User: An arginine on one of my target's helices has a leucine pair and an aspartate from my nanobody gathered around it. The target is a response regulator from Campylobacterota, possibly just one domain of it.

Target: MKKIAIIDDETSILDILERFLSRKNLFDIHTFENPLTALDSIQKNNYDLILCDIMMPQMNGIELVKKIREIKPTQKIIMITAFSTEDKMIECDGIGVDDYLTKPFISMRDVENKVLDAINL

Starting nanobody: QVQLVESGGGLVQAGGSLRLSCAASGNFSSLVMVGWYRQTPGSQRELVATIIIDSEKGAGNTNYVDSVKGRFTISGDNAKNTVYLQMSSLKPEDTAVYYCNLEDLLSYDDDDGNYWGQGTQVTVSS

Predicted structure:
């Protein structure tokens, strides 16, 4: 029902998140390991939420979010971060993202709750 | 119903090693997160390490809190439905009751899918 894009170059993270978030049939999960492919999809589709990793080799997540904002100015976005990227969270605050998820995911229920809150479910 | 049994605790001198085991039995899905937590009297349980176990793709995606990085290793044995915590270079501050937790990531019931063991005592003497 609700359409979610997840962008992360770690395919194991994409697989875990897709399987977990799809289990209740509430979300239609679309995963992208390549940020350029994700941008193309975002241009052609309306996602209710985007989960975007910060540290990606082809295009970092901050750059990706800036490009998404050019296409979809009101897009709901949660950034996926690590402790080592706390300074990048300050930069993301300047762009105006909706929330953060910190790797490693200690509680998958907390991940789900942040997704539900961002979508207003 | 999932049951978790911890073992391997005991008394050890500082600098020593222990291996904890968490044996899982019962019905759980192909994708679980198993964690080791520890608790001292008067404190809340704190996370030590986690591992994601996929019965098809194997064990991976480990995580450690900073205070144990480089000293503790979490691993899984899918054939035995067992997760291990290898603890090395033990310090007196590692003294605690250690608990195993299993979260069934594919559980459809929000009130189900999170299980705890009864704990095993680890005591590190100076």
């Amino acid at each position: 029902m609700k359409k979610i894009a997840i962008i992360d170059d770690e395919t194991s993270i994409l697989d875990i998140l897709e399987r977990f978030l799809s289990r209740k049939n509430l979300f239609d999960i679309h995963t992208f390991e390549n940020p350029l492919t994700a941008l193309d999809s975002i241009q052609k589709n309306n996602y209710d939420l985007i989960l975007c990793d910060i540290m990606m080799p082809q295009m970092n997540g901050i750059e990706l979010v800036k490009k998404i904002r050019e296409i979809k100015p009101t897009q709901k976005i949660i950034m996926i971060t690590a402790f080592s990227t706390e300074d990048k969270m300050i930069e993301c605050d300047g762009i105006g993202v909706d929330d953060y998820l910190t790797k490693p995911f200690i509680s998958m229920r907390d991940v789900e709750n942040k997704v539900l809150d961002a979508i207003n479910l | 119903q999932v049951q978790l049994v911890e073992s391997g605790g005991g008394l050890v001198q500082a600098g020593g090693s222990l291996r904890l085991s968490c044996a899982a039995s019962g019905n759980f899905s192909s994708l679980v997160m198993v964690g080791w937590y520890r608790q001292t009297p008067g404190s809340q349980r704190e996370l030590v390490a986690t591992i994601i176990i996929d019965s098809e793709k194997g064990a991976g995606n480990t995580n450690y809190v900073d205070s144990v990085k480089g000293r503790f290793t979490i691993s899984g044995d899918n054939a035995k439905n067992t997760v291990y915590l290898q603890m090395s270079s033990l310090k007196p501050e590692d003294t605690a009751v250690y608990y195993c937790n299993l979260e069934d990531l594919l559980s459809y019931d929000d009130d189900d899918g999170n299980y705890w063991g009864q704990g095993t005592q680890v005591t590190v003497s100076s």

What does the site look like?

Expert: That arginine is Arg19, and the binder reaches it with Leu31 in CDR1, Asp54 in CDR2 and Leu106 in CDR3. Around it, the target offers greasy side chains such as Ile16, Phe20 and Met108, and charged ones such as Asp15, Arg23, Lys24 and Arg109. Numbering runs sequentially along each chain, without an antibody scheme. All structures and binding outcomes here are computed, and none is measured.

User: Suppose L105I is introduced into the binder's CDR3. What happens to binding?

Expert: It likely improves, and this design becomes the current lead. Isoleucine keeps leucine's contacts with the target's Phe20 and Met108. Nearby, binder Glu103 gains contact with target Ser107 and a hydrogen bond to the Met108 backbone. Binder Met33 trades Met108 for target Phe105, and binder Ser30 loses its hydrogen bond to Arg19. Branching closer to the backbone may seat the loop better.

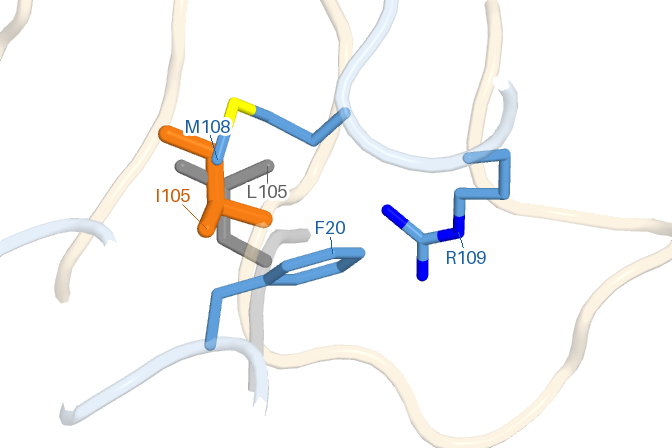
L105I beside target Phe20, Met108 and Arg109, with the old side chain gray, the new one orange and target residues blue. The close-ups each come from a single predicted structure, whose polar contacts are dashed; some don't hold up in repeat predictions, and the text doesn't count them.

User: Could D54W in CDR2 cost the binder some of its grip?

Expert: Yes, the predicted grip loosens sharply. Asp54 forms a salt bridge with target Arg19, though it also lies near the similarly charged Asp15. The tryptophan variant cannot be placed reliably on the target, so its contacts are unknown. Losing the negative charge is a plausible cause.

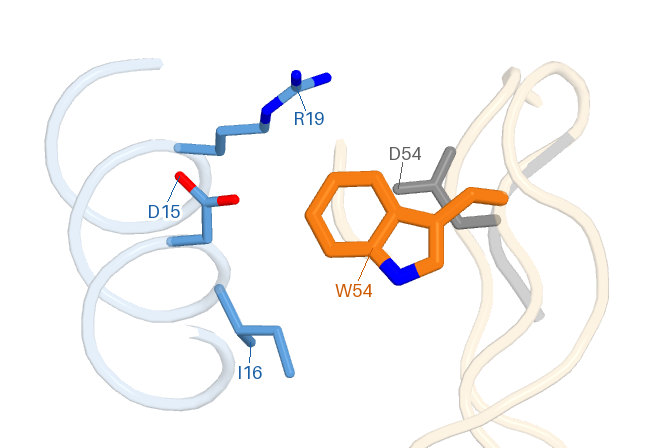
D54W with target Asp15, Ile16 and Arg19.

User: Evaluate the effect of D54K on affinity.

Expert: Predicted affinity falls steeply. Lysine gives up the bridge to Arg19 and pairs with target Asp15, while binder Lys57 loses its own bridge to Asp15. Binder Met33 also shifts from target Phe105 and Ile106 to Ser107 and Met108, and binder Tyr37 gains a hydrogen bond to the Ile106 backbone. The new salt bridge seems merely to displace an existing one, leaving Arg19 without its acidic partner.

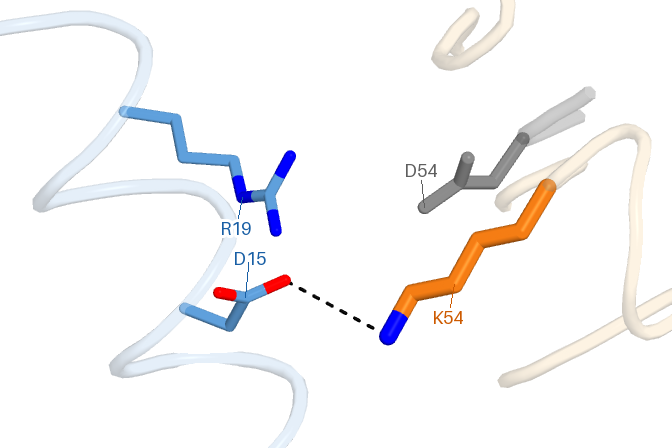
D54K with target Asp15 and Arg19.

User: How would D54T change the binder's engagement with the target?

Expert: It is expected to weaken engagement greatly, and no dependable binding arrangement emerges. Threonine is small and polar but cannot form aspartate's salt bridge with Arg19. With bulky, positive and small neutral replacements all faring badly, the charge looks like the important feature, so Asp54 stays.

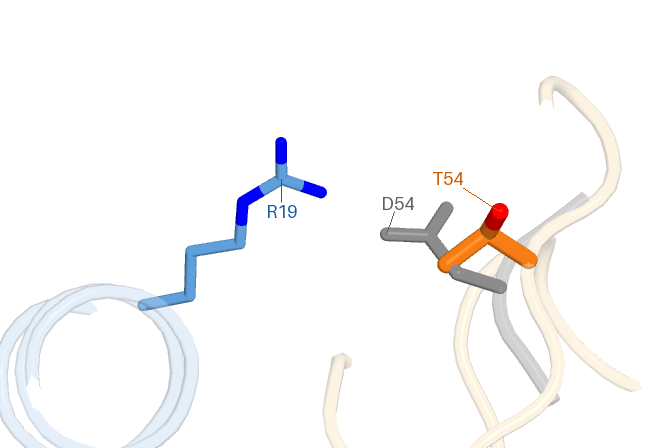
D54T with target Arg19.

User: Suppose L31Q goes into CDR1. What happens?

Expert: Binding probably weakens a great deal. Leu31 rests against target Arg19, whereas the glutamine variant has no trustworthy position on the target. Arginine has a hydrocarbon stem beneath its charged tip, and a polar amide may be a poor neighbor for it.

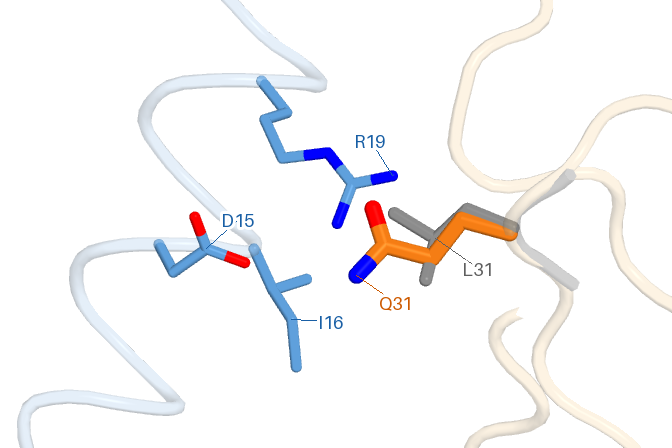
L31Q, with the variant laid onto the earlier design's pose, beside target Asp15, Ile16 and Arg19.

User: Could S107T in the binder's CDR3 loosen its grip?

Expert: Yes, the modelled grip is much looser. The backbone of binder Ser107 hydrogen-bonds to target Arg23 and Arg109, while threonine keeps no consistent contact. Binder Tyr108 picks up hydrogen bonds to those arginines but stops lying against Arg23, and Met33 regains target Met108. Binder Glu103 and Asp104 lose their salt bridge and backbone hydrogen bond, respectively, to Arg109. One extra methyl group apparently rearranges the loop.

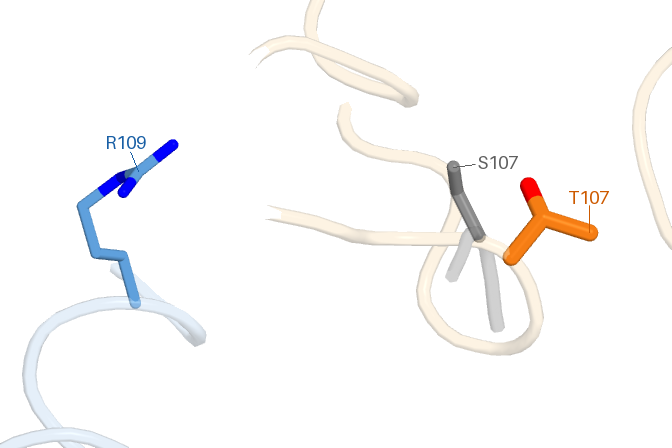
S107T with target Arg109.

User: Evaluate the effect of L106V, also in CDR3, on affinity.

Expert: Computed affinity drops heavily. Leu106 leans on target Arg19, and with valine the complex has no reliable arrangement. Valine is shorter and branches next to the backbone, so either reach or shape could be responsible.

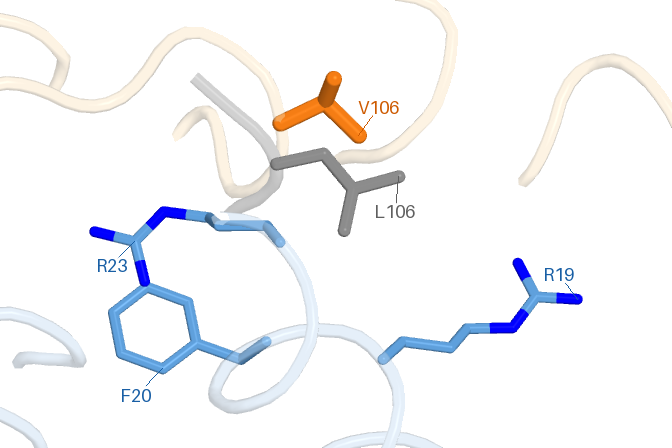
L106V with target Arg19, Phe20 and Arg23.

User: How would L31M change engagement?

Expert: Predicted engagement is about unchanged, so the current lead keeps Leu31. Methionine preserves the contact with target Arg19 and also reaches Ile16, with no evident benefit. Taken with the glutamine step, this suggests the position needs a nonpolar side chain but allows some freedom of shape.

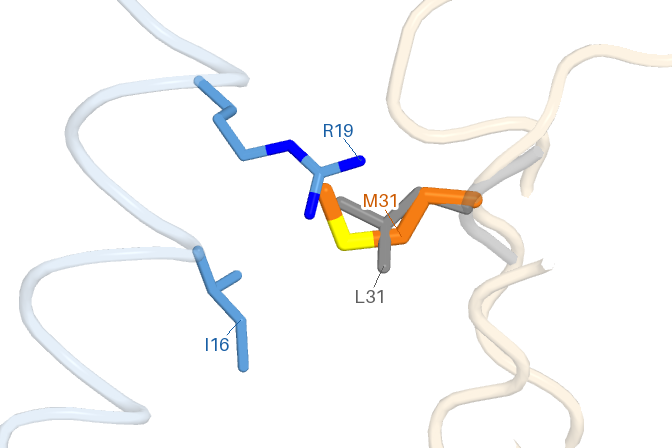
L31M with target Ile16 and Arg19.

User: Suppose G113Y is made in CDR3. What happens to binding?

Expert: It likely improves, and the edit joins L105I in the current lead. Glycine only grazes target Arg109, whereas tyrosine lies against it, and the backbone of binder Ile105 gains a hydrogen bond to the same arginine. Aromatic rings pair well with arginine's flat, positive end, so tyrosine may steady it for its other partners.

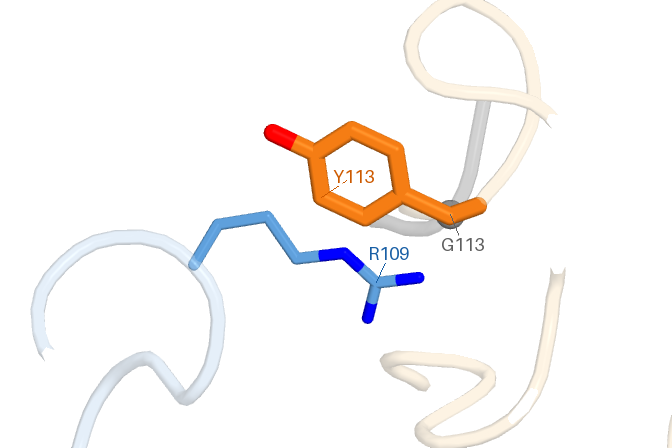
G113Y with target Arg109.

User: Could Y108V in the binder's CDR3 cost it some grip?

Expert: No, the predicted grip tightens, and the current lead takes on this edit too. Tyr108 rests against target Arg23, and valine keeps that contact while adding Lys24. A compact nonpolar side chain may fit the hydrocarbon stems of these residues better than a large ring does.

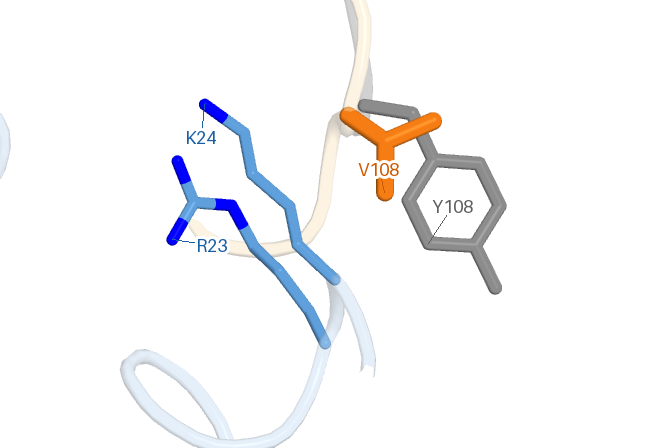
Y108V with target Arg23 and Lys24.

User: Evaluate the effect of L106I on affinity.

Expert: Predicted affinity decreases. Isoleucine still touches target Arg19, and binder Asp110 even gains a salt bridge to Arg23, so the contacts do not explain the loss. Like valine, isoleucine branches next to the backbone, a shape this position may tolerate poorly. Leu106 stays.

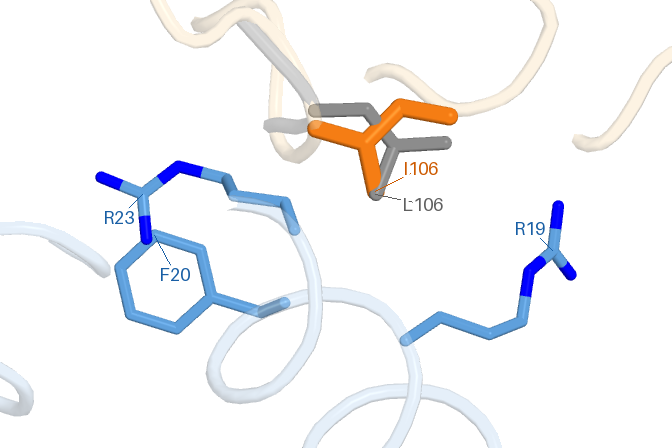
L106I with target Arg19, Phe20 and Arg23.

User: How would I105Y change engagement?

Expert: It is expected to weaken engagement. Binder Ile105 touches target Phe20 and Met108, and its backbone hydrogen-bonds to Arg109. Tyrosine keeps Met108 but exchanges the others for Ile16 and a hydrogen bond to the backbone of target Phe105. Elsewhere, binder Leu31 reaches Ile16, while Ser30 gains a hydrogen bond and Glu56 a salt bridge to Arg19. These additions apparently cannot replace isoleucine's fit, so the edit is dropped.

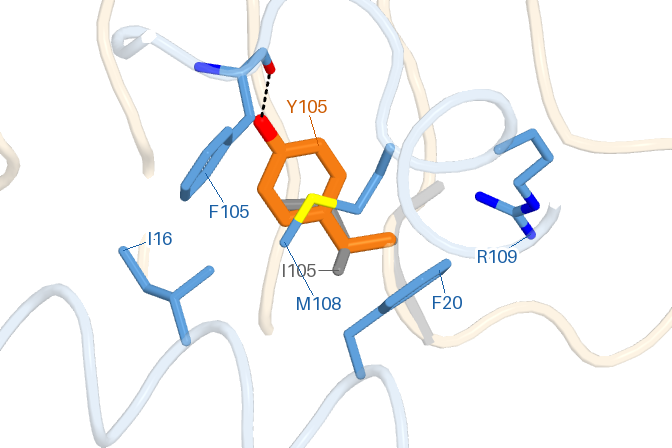
I105Y with target Ile16, Phe20, Phe105, Met108 and Arg109.

User: Suppose I105L restores the original leucine. What happens now?

Expert: Binding probably weakens, so Ile105 stays. In this background, leucine holds on to target Met108 but loses Phe20 and the backbone hydrogen bond to Arg109. This agrees with the first step. Because the side chains are isomers, shape is the likely difference.

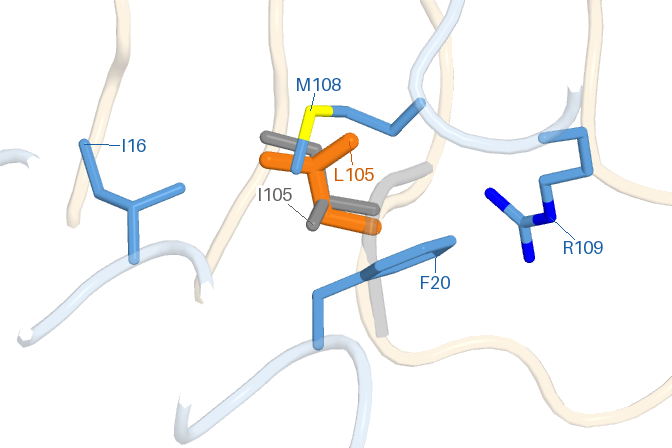
I105L with target Ile16, Phe20, Met108 and Arg109.

User: Could Y113D cost the binder some grip?

Expert: Yes, the modelled grip loosens, and the edit is set aside. Aspartate replaces the ring's contact with a salt bridge to target Arg109. That arginine, however, loses its bridge to binder Glu103 and its hydrogen bonds to the backbones of Asp104 and Ile105. The new charge seems to draw it away from a better set of partners.

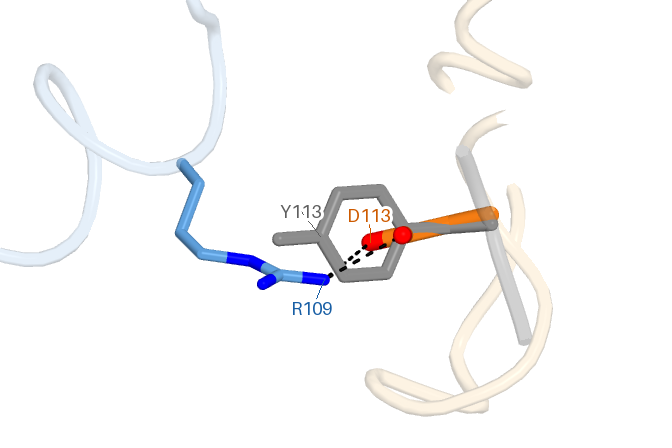
Y113D with target Arg109.

User: Evaluate the effect of Y113I on affinity.

Expert: Computed affinity decreases, so Tyr113 remains. Isoleucine still touches target Arg109, while binder Leu31 loses contact with Arg19. The contacts give no clear link between the edit and that loss, but the comparison suggests a flat ring suits Arg109 better than nonpolar bulk alone.

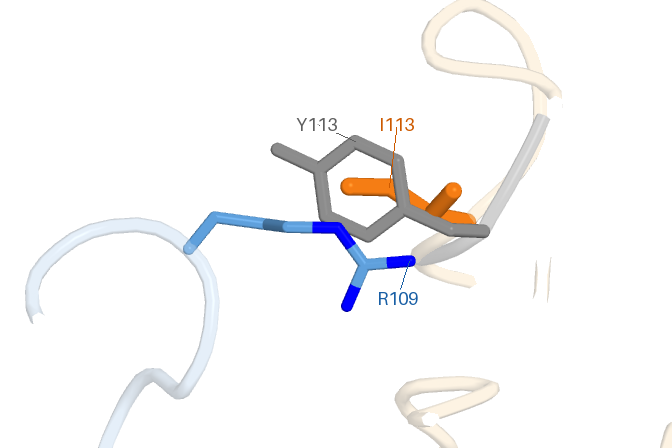
Y113I with target Arg109.

User: How would D104E in CDR3 change engagement?

Expert: It is predicted to weaken engagement severely, so Asp104 is retained. Both residues hydrogen-bond to target Arg109 through the backbone and carry the same charge. Yet binder Leu31 loses target Arg19, and binder Met33 loses target Phe105. The local contact does not explain this, though the longer side chain might disturb how the binder's loops sit together.

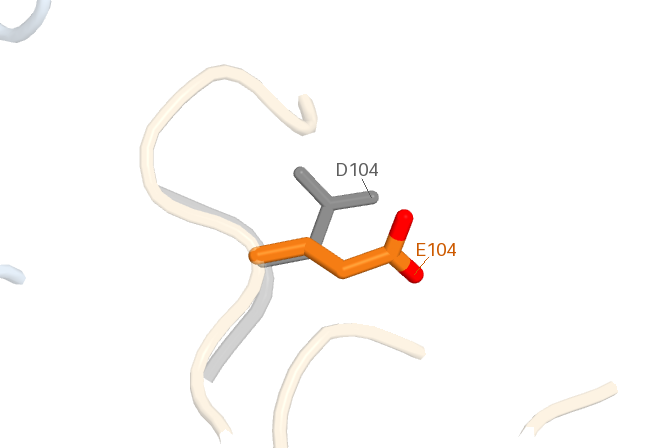
D104E, with no target residue close enough to be drawn.

User: Which design comes out best overall?

Expert: The one carrying L105I+Y108V+G113Y, all in CDR3. It is predicted to bind far better than the starting nanobody, and its interface is modelled with confidence.

Final nanobody: QVQLVESGGGLVQAGGSLRLSCAASGNFSSLVMVGWYRQTPGSQRELVATIIIDSEKGAGNTNYVDSVKGRFTISGDNAKNTVYLQMSSLKPEDTAVYYCNLEDILSVDDDDYNYWGQGTQVTVSS

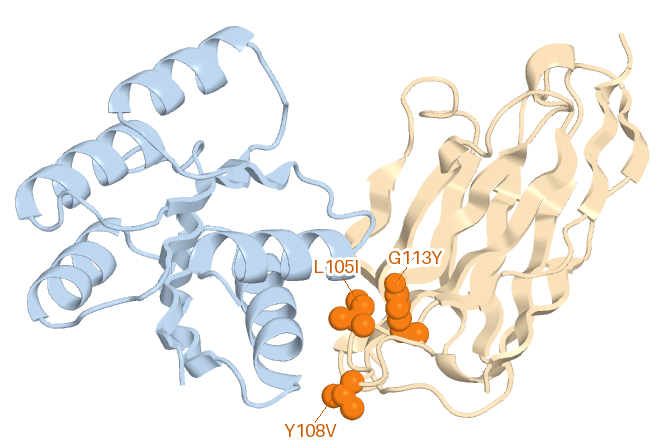
The whole final complex, with the target pale blue, the binder pale orange and the side chains that differ from the start as orange spheres.

User: What does this target want from a binder?

Expert: The predictions favor careful pairing with its arginines. Target Arg19 suits an aspartate at binder position 54, flanked by leucine or methionine at 31 and leucine at 106. Target Arg109 suits a tyrosine at 113, alongside the Glu103 salt bridge and hydrogen bonds to the CDR3 backbone, with Asp104 and Ser107 left intact. The greasy patch of target Phe20 and Met108 favors isoleucine at 105, while Arg23 and Lys24 favor a compact valine at 108.

Other modelled contacts go untested by any edit, including binder Lys57 with Asp15, Ile52 with Ile16, Asp110 with Lys24, and Met33 and Leu47 with the target's Ile106.

The predictions argue against removing the negative charge at 54, placing a polar amide at 31, putting leucine or tyrosine at 105, or branching near the backbone at 106 or 107. They also disfavor lengthening Asp104 and adding charges that compete for a target residue that already has a partner.